The target is an organic solvent tolerance-like N-terminal domain-containing protein from Entotheonella, possibly a single domain of it.

Target sequence: MTFDRQTQTFLFQERVRVRRCDMTILCDRLRVFNDSAGQHVERLLFTGNVRMEQGARRVTAERAEYFDAEQKLILTGNPKAWDIEEQNELTGEEIVVFLEEDKMFVKQAHVRFHPRQQPSESP

Starting nanobody, numbered sequentially along the chain: QVQLQESGGGLVQAGGSLRLSCAASGGTISRYSMAWFRQAPGKAREFAAGILKIGDITDYEDSVKGRFTISRDNAKNTMYLQMNSLKPEDTAVYYCAATTKTSFFALYNINSQDYWGKGTQVTVSS

Predicted complex (target, then binder):
Amino acid sequence: MTFDRQTQTFLFQERVRVRRCDMTILCDRLRVFNDSAGQHVERLLFTGNVRMEQGARRVTAERAEYFDAEQKLILTGNPKAWDIEEQNELTGEEIVVFLEEDKMFVKQAHVRFHPRQQPSESP
Amino acid sequence: QVQLQESGGGLVQAGGSLRLSCAASGGTISRYSMAWFRQAPGKAREFAAGILKIGDITDYEDSVKGRFTISRDNAKNTMYLQMNSLKPEDTAVYYCAATTKTSFFALYNINSQDYWGKGTQVTVSS
């Protein structure tokens, strides 16, 4: 873990793992942004091979951003979502997860059907 | 409100392992960022390992990184410190601490902690 004085952020690299309830996010890099007083985290930026796991749900992306005030996670950079027991894959430009409501929305969504997924082969 | 109680300390040979526990009562540990601090004989109490409330993100003092692992079990309301490859310089009283703040700046800062345990002695012999 490294503190970046120019951005006033903490940087974690290599095999980053973040957990919230039944959700786990894996990535190559995590940047932590604090409030101006340095007391609370305002935002997390996940980059590099981002993978989210929650129960049977899987999401991959190049980037994810967590916003503490909204309790919201936004995944971008070829985001893909599926269930490991299902045969379809949902893609789009952006996936938004509202963590308090446990709801997921996909902007400009496309469904890709994979008839041989058992378990899911993932992208 | 929250009471923290450490256990699992003791005497161990260099190269050995110990697992410390910090049991909480009067509150739920998932609402806190938590840390282990240690105080070697004749030295100030210093940060050893911490786990943020947000995302269970962990960090370690450089001298223990790769040897110590902090974790917590919210169902048991208990935080743990797994200490492997122990060295004589790890000899200290280990304290668990908790804060409602969510940043690493607050977690590292001894003065930002809202609750403290009473400490458990770890002694590593040569």

Every structure and outcome here is a computed prediction, not a laboratory measurement.

## Design 1: S103→T

Binder S103, in CDR3, hydrogen-bonds to the backbone of target G38 and Q39 and rests against Q39 and H40. Predicted binding after S103→T is far worse than that of the parent sequence. No reliable pose emerges. The extra methyl may crowd the loop in its present arrangement.

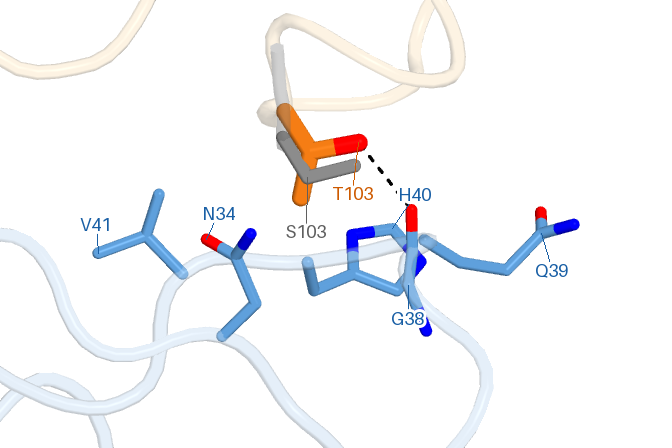
S103→T beside target G38, Q39 and H40, with the old side chain gray, the new one orange and target residues blue. Here and below, any dashes link polar atoms that lie close in one sampled model; the text follows the consensus of the predictions, so the two can differ.

## Design 2: F104→V

Binder F104, also in CDR3, lies against target F10 and F12. With F104→V, binding would probably be compromised. The pose is uncertain, and in this setting valine may cover too little of the two rings.

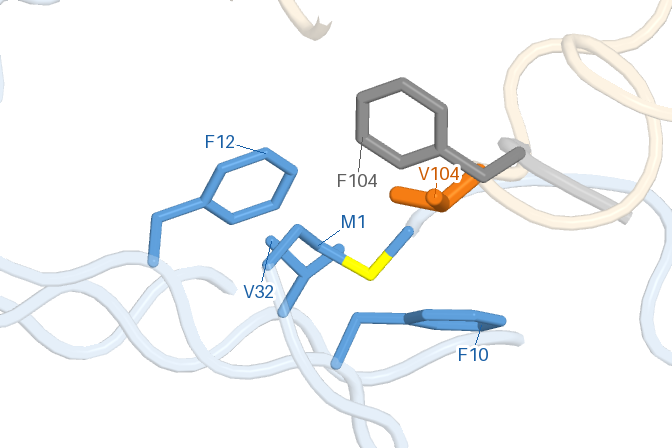
F104→V near target F10 and F12.

## Design 3: F104→Y

This change adds a hydroxyl to the binder ring that meets target F10 and F12. For predicted binding, F104→Y is very harmful. The nanobody cannot be placed with confidence, perhaps because the hydroxyl lacks a partner on this nonpolar patch.

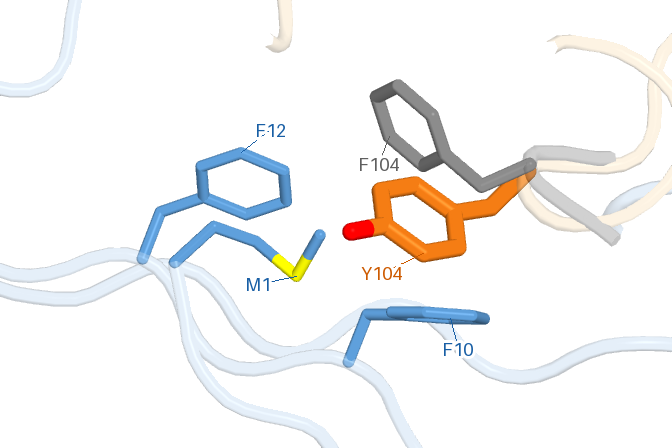
F104→Y, laid onto the parent's pose, near target F10 and F12.

## Design 4: T102→S

Binder T102, in CDR3, hydrogen-bonds to target H40 and the backbone of Q39 and V41. With T102→S, predicted binding goes up. Serine keeps both bonds to the target backbone and loses the one to H40. The contacts do not explain the gain, though shedding a β-branch might ease the loop's fit. This design becomes the parent sequence.

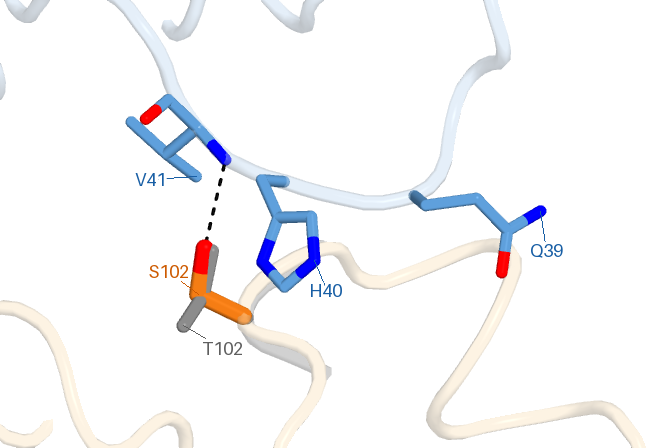
T102→S beside target Q39, H40 and V41.

## Design 5: S103→T

Now next to S102, binder S103 still bonds to the backbone of target G38 and Q39. Modelled binding after S103→T is far weaker than the parent's. Again no dependable pose appears, so a smaller neighbor alone does not seem to accommodate threonine.

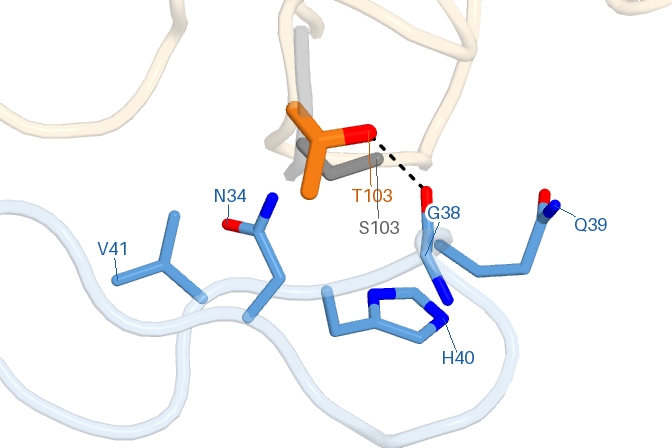
S103→T beside target G38, Q39 and H40.

## Design 6: D59→L + F105→L + Y108→F

Binder D59, in CDR2, touches target M1. In CDR3, F105 meets target F3 and F10, and Y108 meets F10. If all three changes were made, binding would probably be severely compromised. The model settles on no pose. Losing the ring at 105 could matter, but the effects cannot be separated.

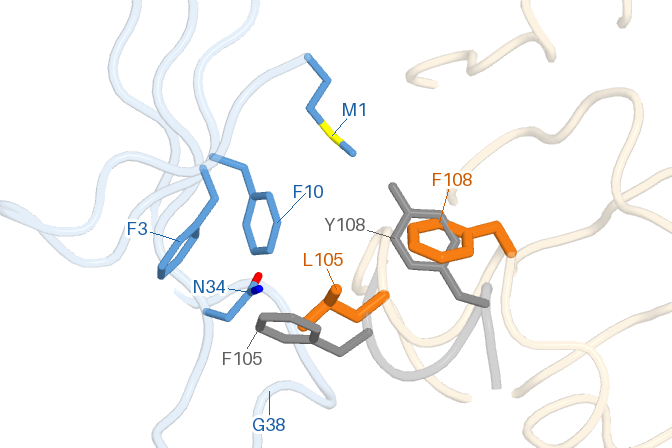
F105→L + Y108→F near target M1, F3 and F10.

## Design 7: S102→D + A106→G + I110→P

In the binder's CDR3, S102 bonds to the backbone of target Q39 and V41, A106 grazes G38 and Q39, and I110 has no lasting contact. The combination is predicted to be very harmful to binding. No trustworthy pose results. Glycine and proline could reshape the loop, but no single change can be blamed.

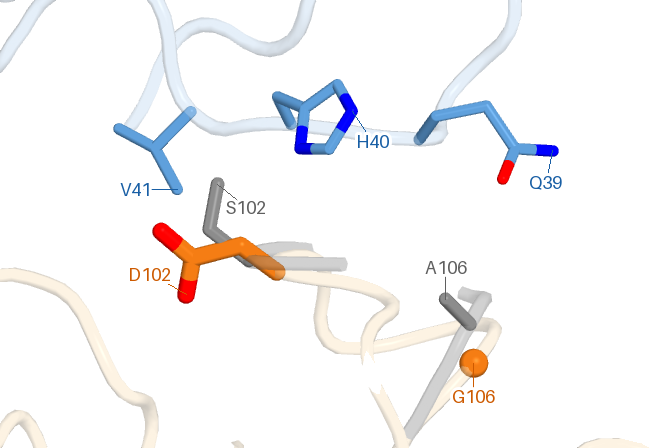
S102→D + A106→G near target Q39, H40 and V41.

## Design 8: F104→V

In the S102 parent, binder F104 still sits against target F10 and F12. Expected binding goes down with F104→V. Valine reaches both rings, but binder Y108 loses touch with F10, suggesting that the smaller residue loosens nearby packing in this background.

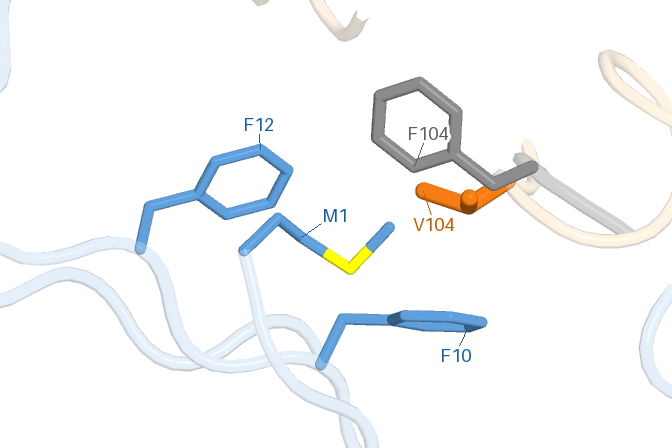
F104→V near target M1, F10 and F12.

## Design 9: D56→N + S103→G + Y108→W

Binder D56, in CDR2, forms a salt bridge with target R19, while S103 holds the G38–Q39 backbone and Y108 touches F10. Predicted binding after these changes is far worse than the parent's. The pose is unresolved. The lost charge, lost hydroxyl and larger ring could each contribute.

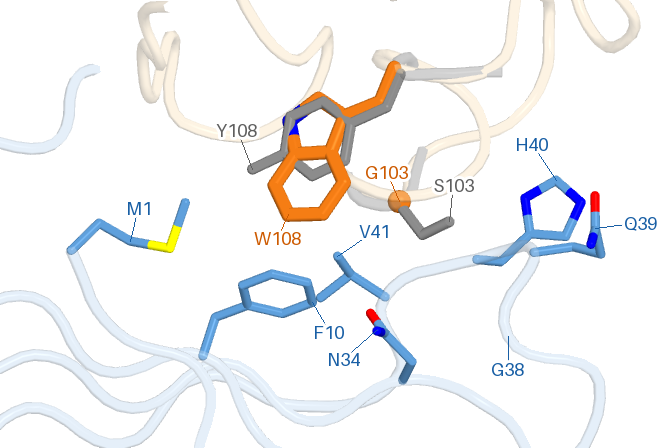
S103→G + Y108→W, laid onto the parent's pose, near target F10, G38 and Q39.

## Design 10: S102→G

Binder S102 bonds to the backbone of target Q39 and V41. With S102→G, binding would probably be greatly impaired. No convincing pose is found. Glycine offers no side chain for hydrogen bonding and may leave the loop too flexible.

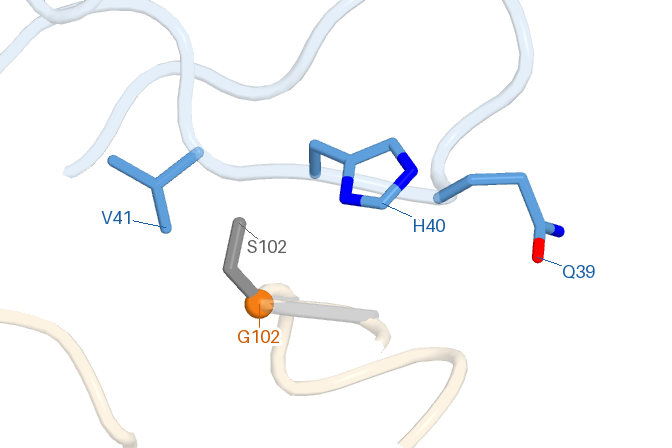
S102→G beside target Q39, H40 and V41.

## Design 11: I57→T + F104→M + F105→R

Binder I57, in CDR2, nestles among target F12, V18, L30 and L44, while F104 and F105 together cover F3, F10 and F12. For modelled binding, this set is very damaging. No firm pose remains. Polar and charged groups plausibly suit these oily surfaces poorly, though no change is isolated.

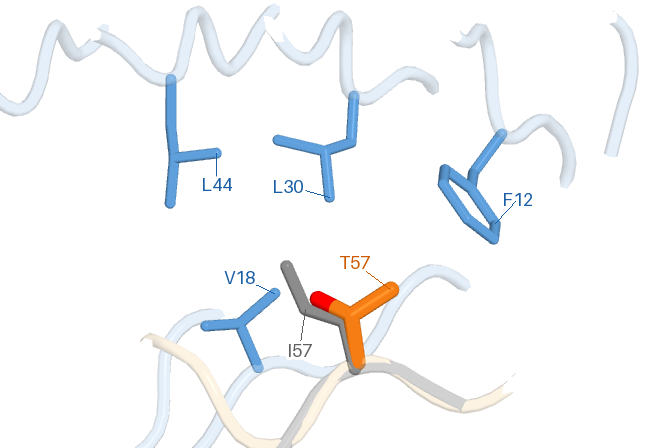
I57→T, laid onto the parent's pose, among target F12, V18, L30 and L44.

## Design 12: G55→F + S102→D + S103→T

Binder G55, in CDR2, makes only a backbone hydrogen bond to target R19. S102 and S103 bond to the target backbone along G38–V41. With the three changes, predicted binding goes up, and this design becomes the parent sequence.

F55 keeps the R19 bond and fits against target V18, R20, I25, L44 and Y66. Binder I54 gains contact with Y66, and binder D56 and framework R72 gain backbone bonds to R19. D102 touches target H40 and V41 and bonds to the V41 backbone, though it lies near the like charge of target D68. T103 leans on Q39 and H40 without serine's hydrogen bonds, and binder K101 and Y108 lose their contacts.

A firmer CDR2 anchor may let CDR3 sit differently, which would explain why threonine at 103 is now tolerated. The credit nevertheless belongs to the three changes together.

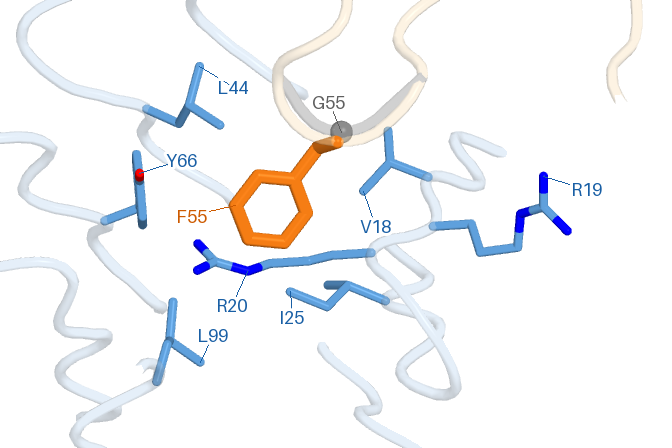
G55→F among target V18, R19, R20, I25, L44 and Y66.

## Design 13: F105→Y

Binder F105 rests on target F3 and F10. Predicted binding after F105→Y is on par with that of the parent sequence, which is retained. Tyrosine meets the same two rings, so its hydroxyl appears tolerated without adding anything.

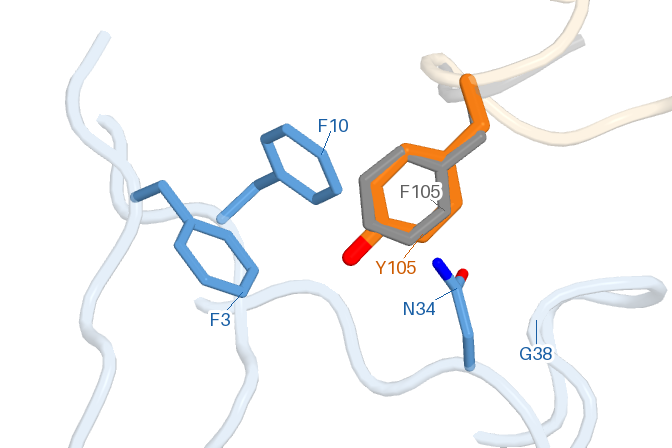
F105→Y near target F3 and F10.

## Design 14: F55→G + T103→S + F105→D

Binder F55 fills the patch around target I25, L44 and Y66, T103 touches Q39 and H40, and F105 covers F3 and F10. If these changes were made, binding would probably suffer greatly. G55 keeps only its R19 backbone bond, and D105 merely brushes target F10, N34 and G38. S103 and D102 gain bonds to the target backbone, but these apparently cannot offset the loss of two aromatic side chains.

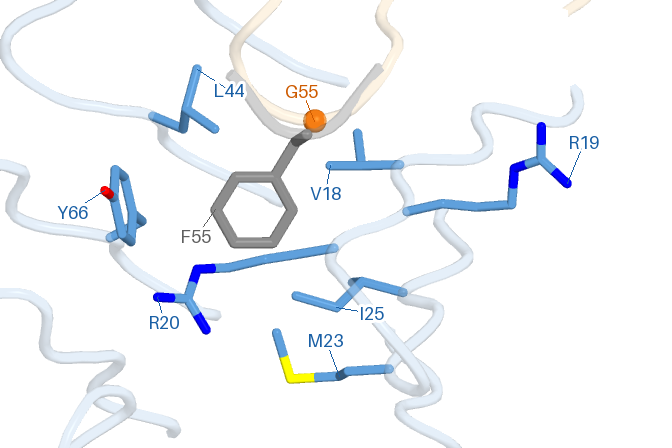
F55→G among target V18, R19, I25, L44 and Y66.

## Design 15: I57→P

Binder I57 occupies the pocket of target F12, V18, L30 and L44. For predicted binding, I57→P is very harmful. The pose becomes uncertain. Proline has less reach and no backbone NH, so it may both underfill the pocket and distort CDR2.

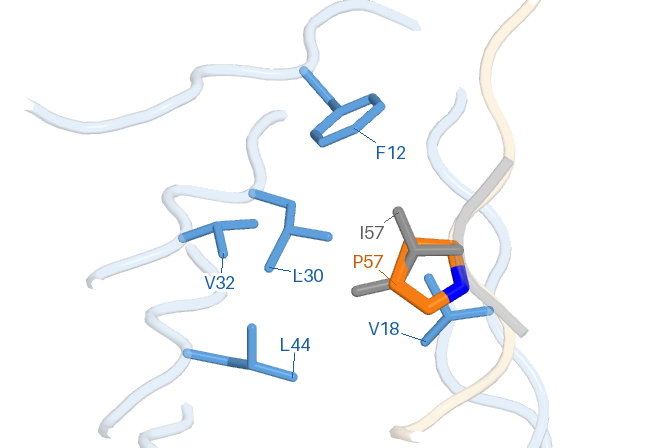
I57→P among target F12, V18, L30 and L44.

## Design 16: F104→V

Binder F104 contacts target F10 and F12, now in a parent carrying F55, D102 and T103. This time, predicted binding goes up with F104→V. Valine keeps both contacts and adds target M1, and binder D102 no longer lies close to target D68. A smaller side chain may let the altered loop settle and ease that repulsion. The change is carried forward.

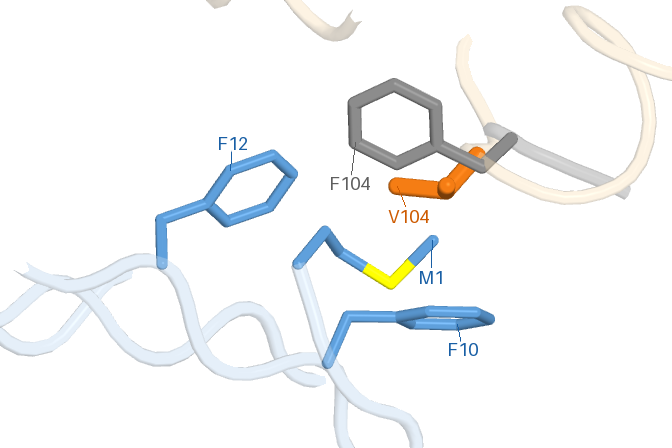
F104→V near target M1, F10 and F12.

## Design 17: T58→F

Binder T58, in CDR2, only skims target F12. Predicted binding after T58→F is worse than that of the parent sequence. The ring makes only glancing contact with target F12 and R17, which does little to explain the decline.

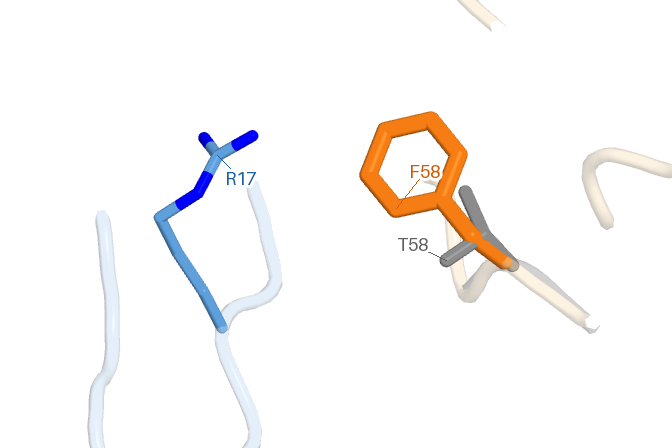
T58→F near target R17.

## What the target asks of a binder

Design 16 is the best overall. It carries G55→F + T102→D + S103→T + F104→V, has a confidently modelled interface, and is predicted to bind far better than the starting nanobody.

Final sequence: QVQLQESGGGLVQAGGSLRLSCAASGGTISRYSMAWFRQAPGKAREFAAGILKIFDITDYEDSVKGRFTISRDNAKNTMYLQMNSLKPEDTAVYYCAATTKDTVFALYNINSQDYWGKGTQVTVSS

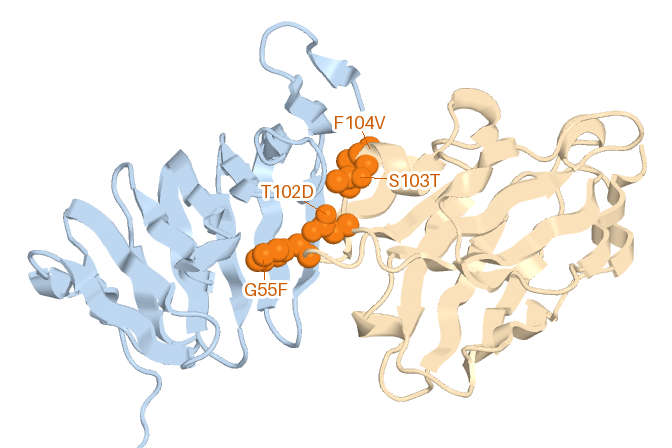
The final complex, with the target pale blue, the binder pale orange and side chains that differ from the start as orange spheres.

The predictions favor a hydrophobic CDR2 anchor: an aromatic ring at binder 55 against target V18, I25, L44 and Y66, and isoleucine at 57 among target F12, V18, L30 and L44. Between them, binder D56 pairs with target R19, reinforced by backbone hydrogen bonds.

In CDR3, they favor phenylalanine or tyrosine at 105 against target F3 and F10, and a nonpolar residue at 104 against F10 and F12. Small polar side chains at 102 and 103 suit the target's Q39–V41 loop. Context matters, since threonine at 103 succeeds only alongside F55 and D102, and valine at 104 helps only once all three are present.

The predictions disfavor proline at 57, phenylalanine at 58, glycine at 102 and, in the starting background, tyrosine at 104. Charge at 105 also looks unfavorable, although it appears only in combination with other changes.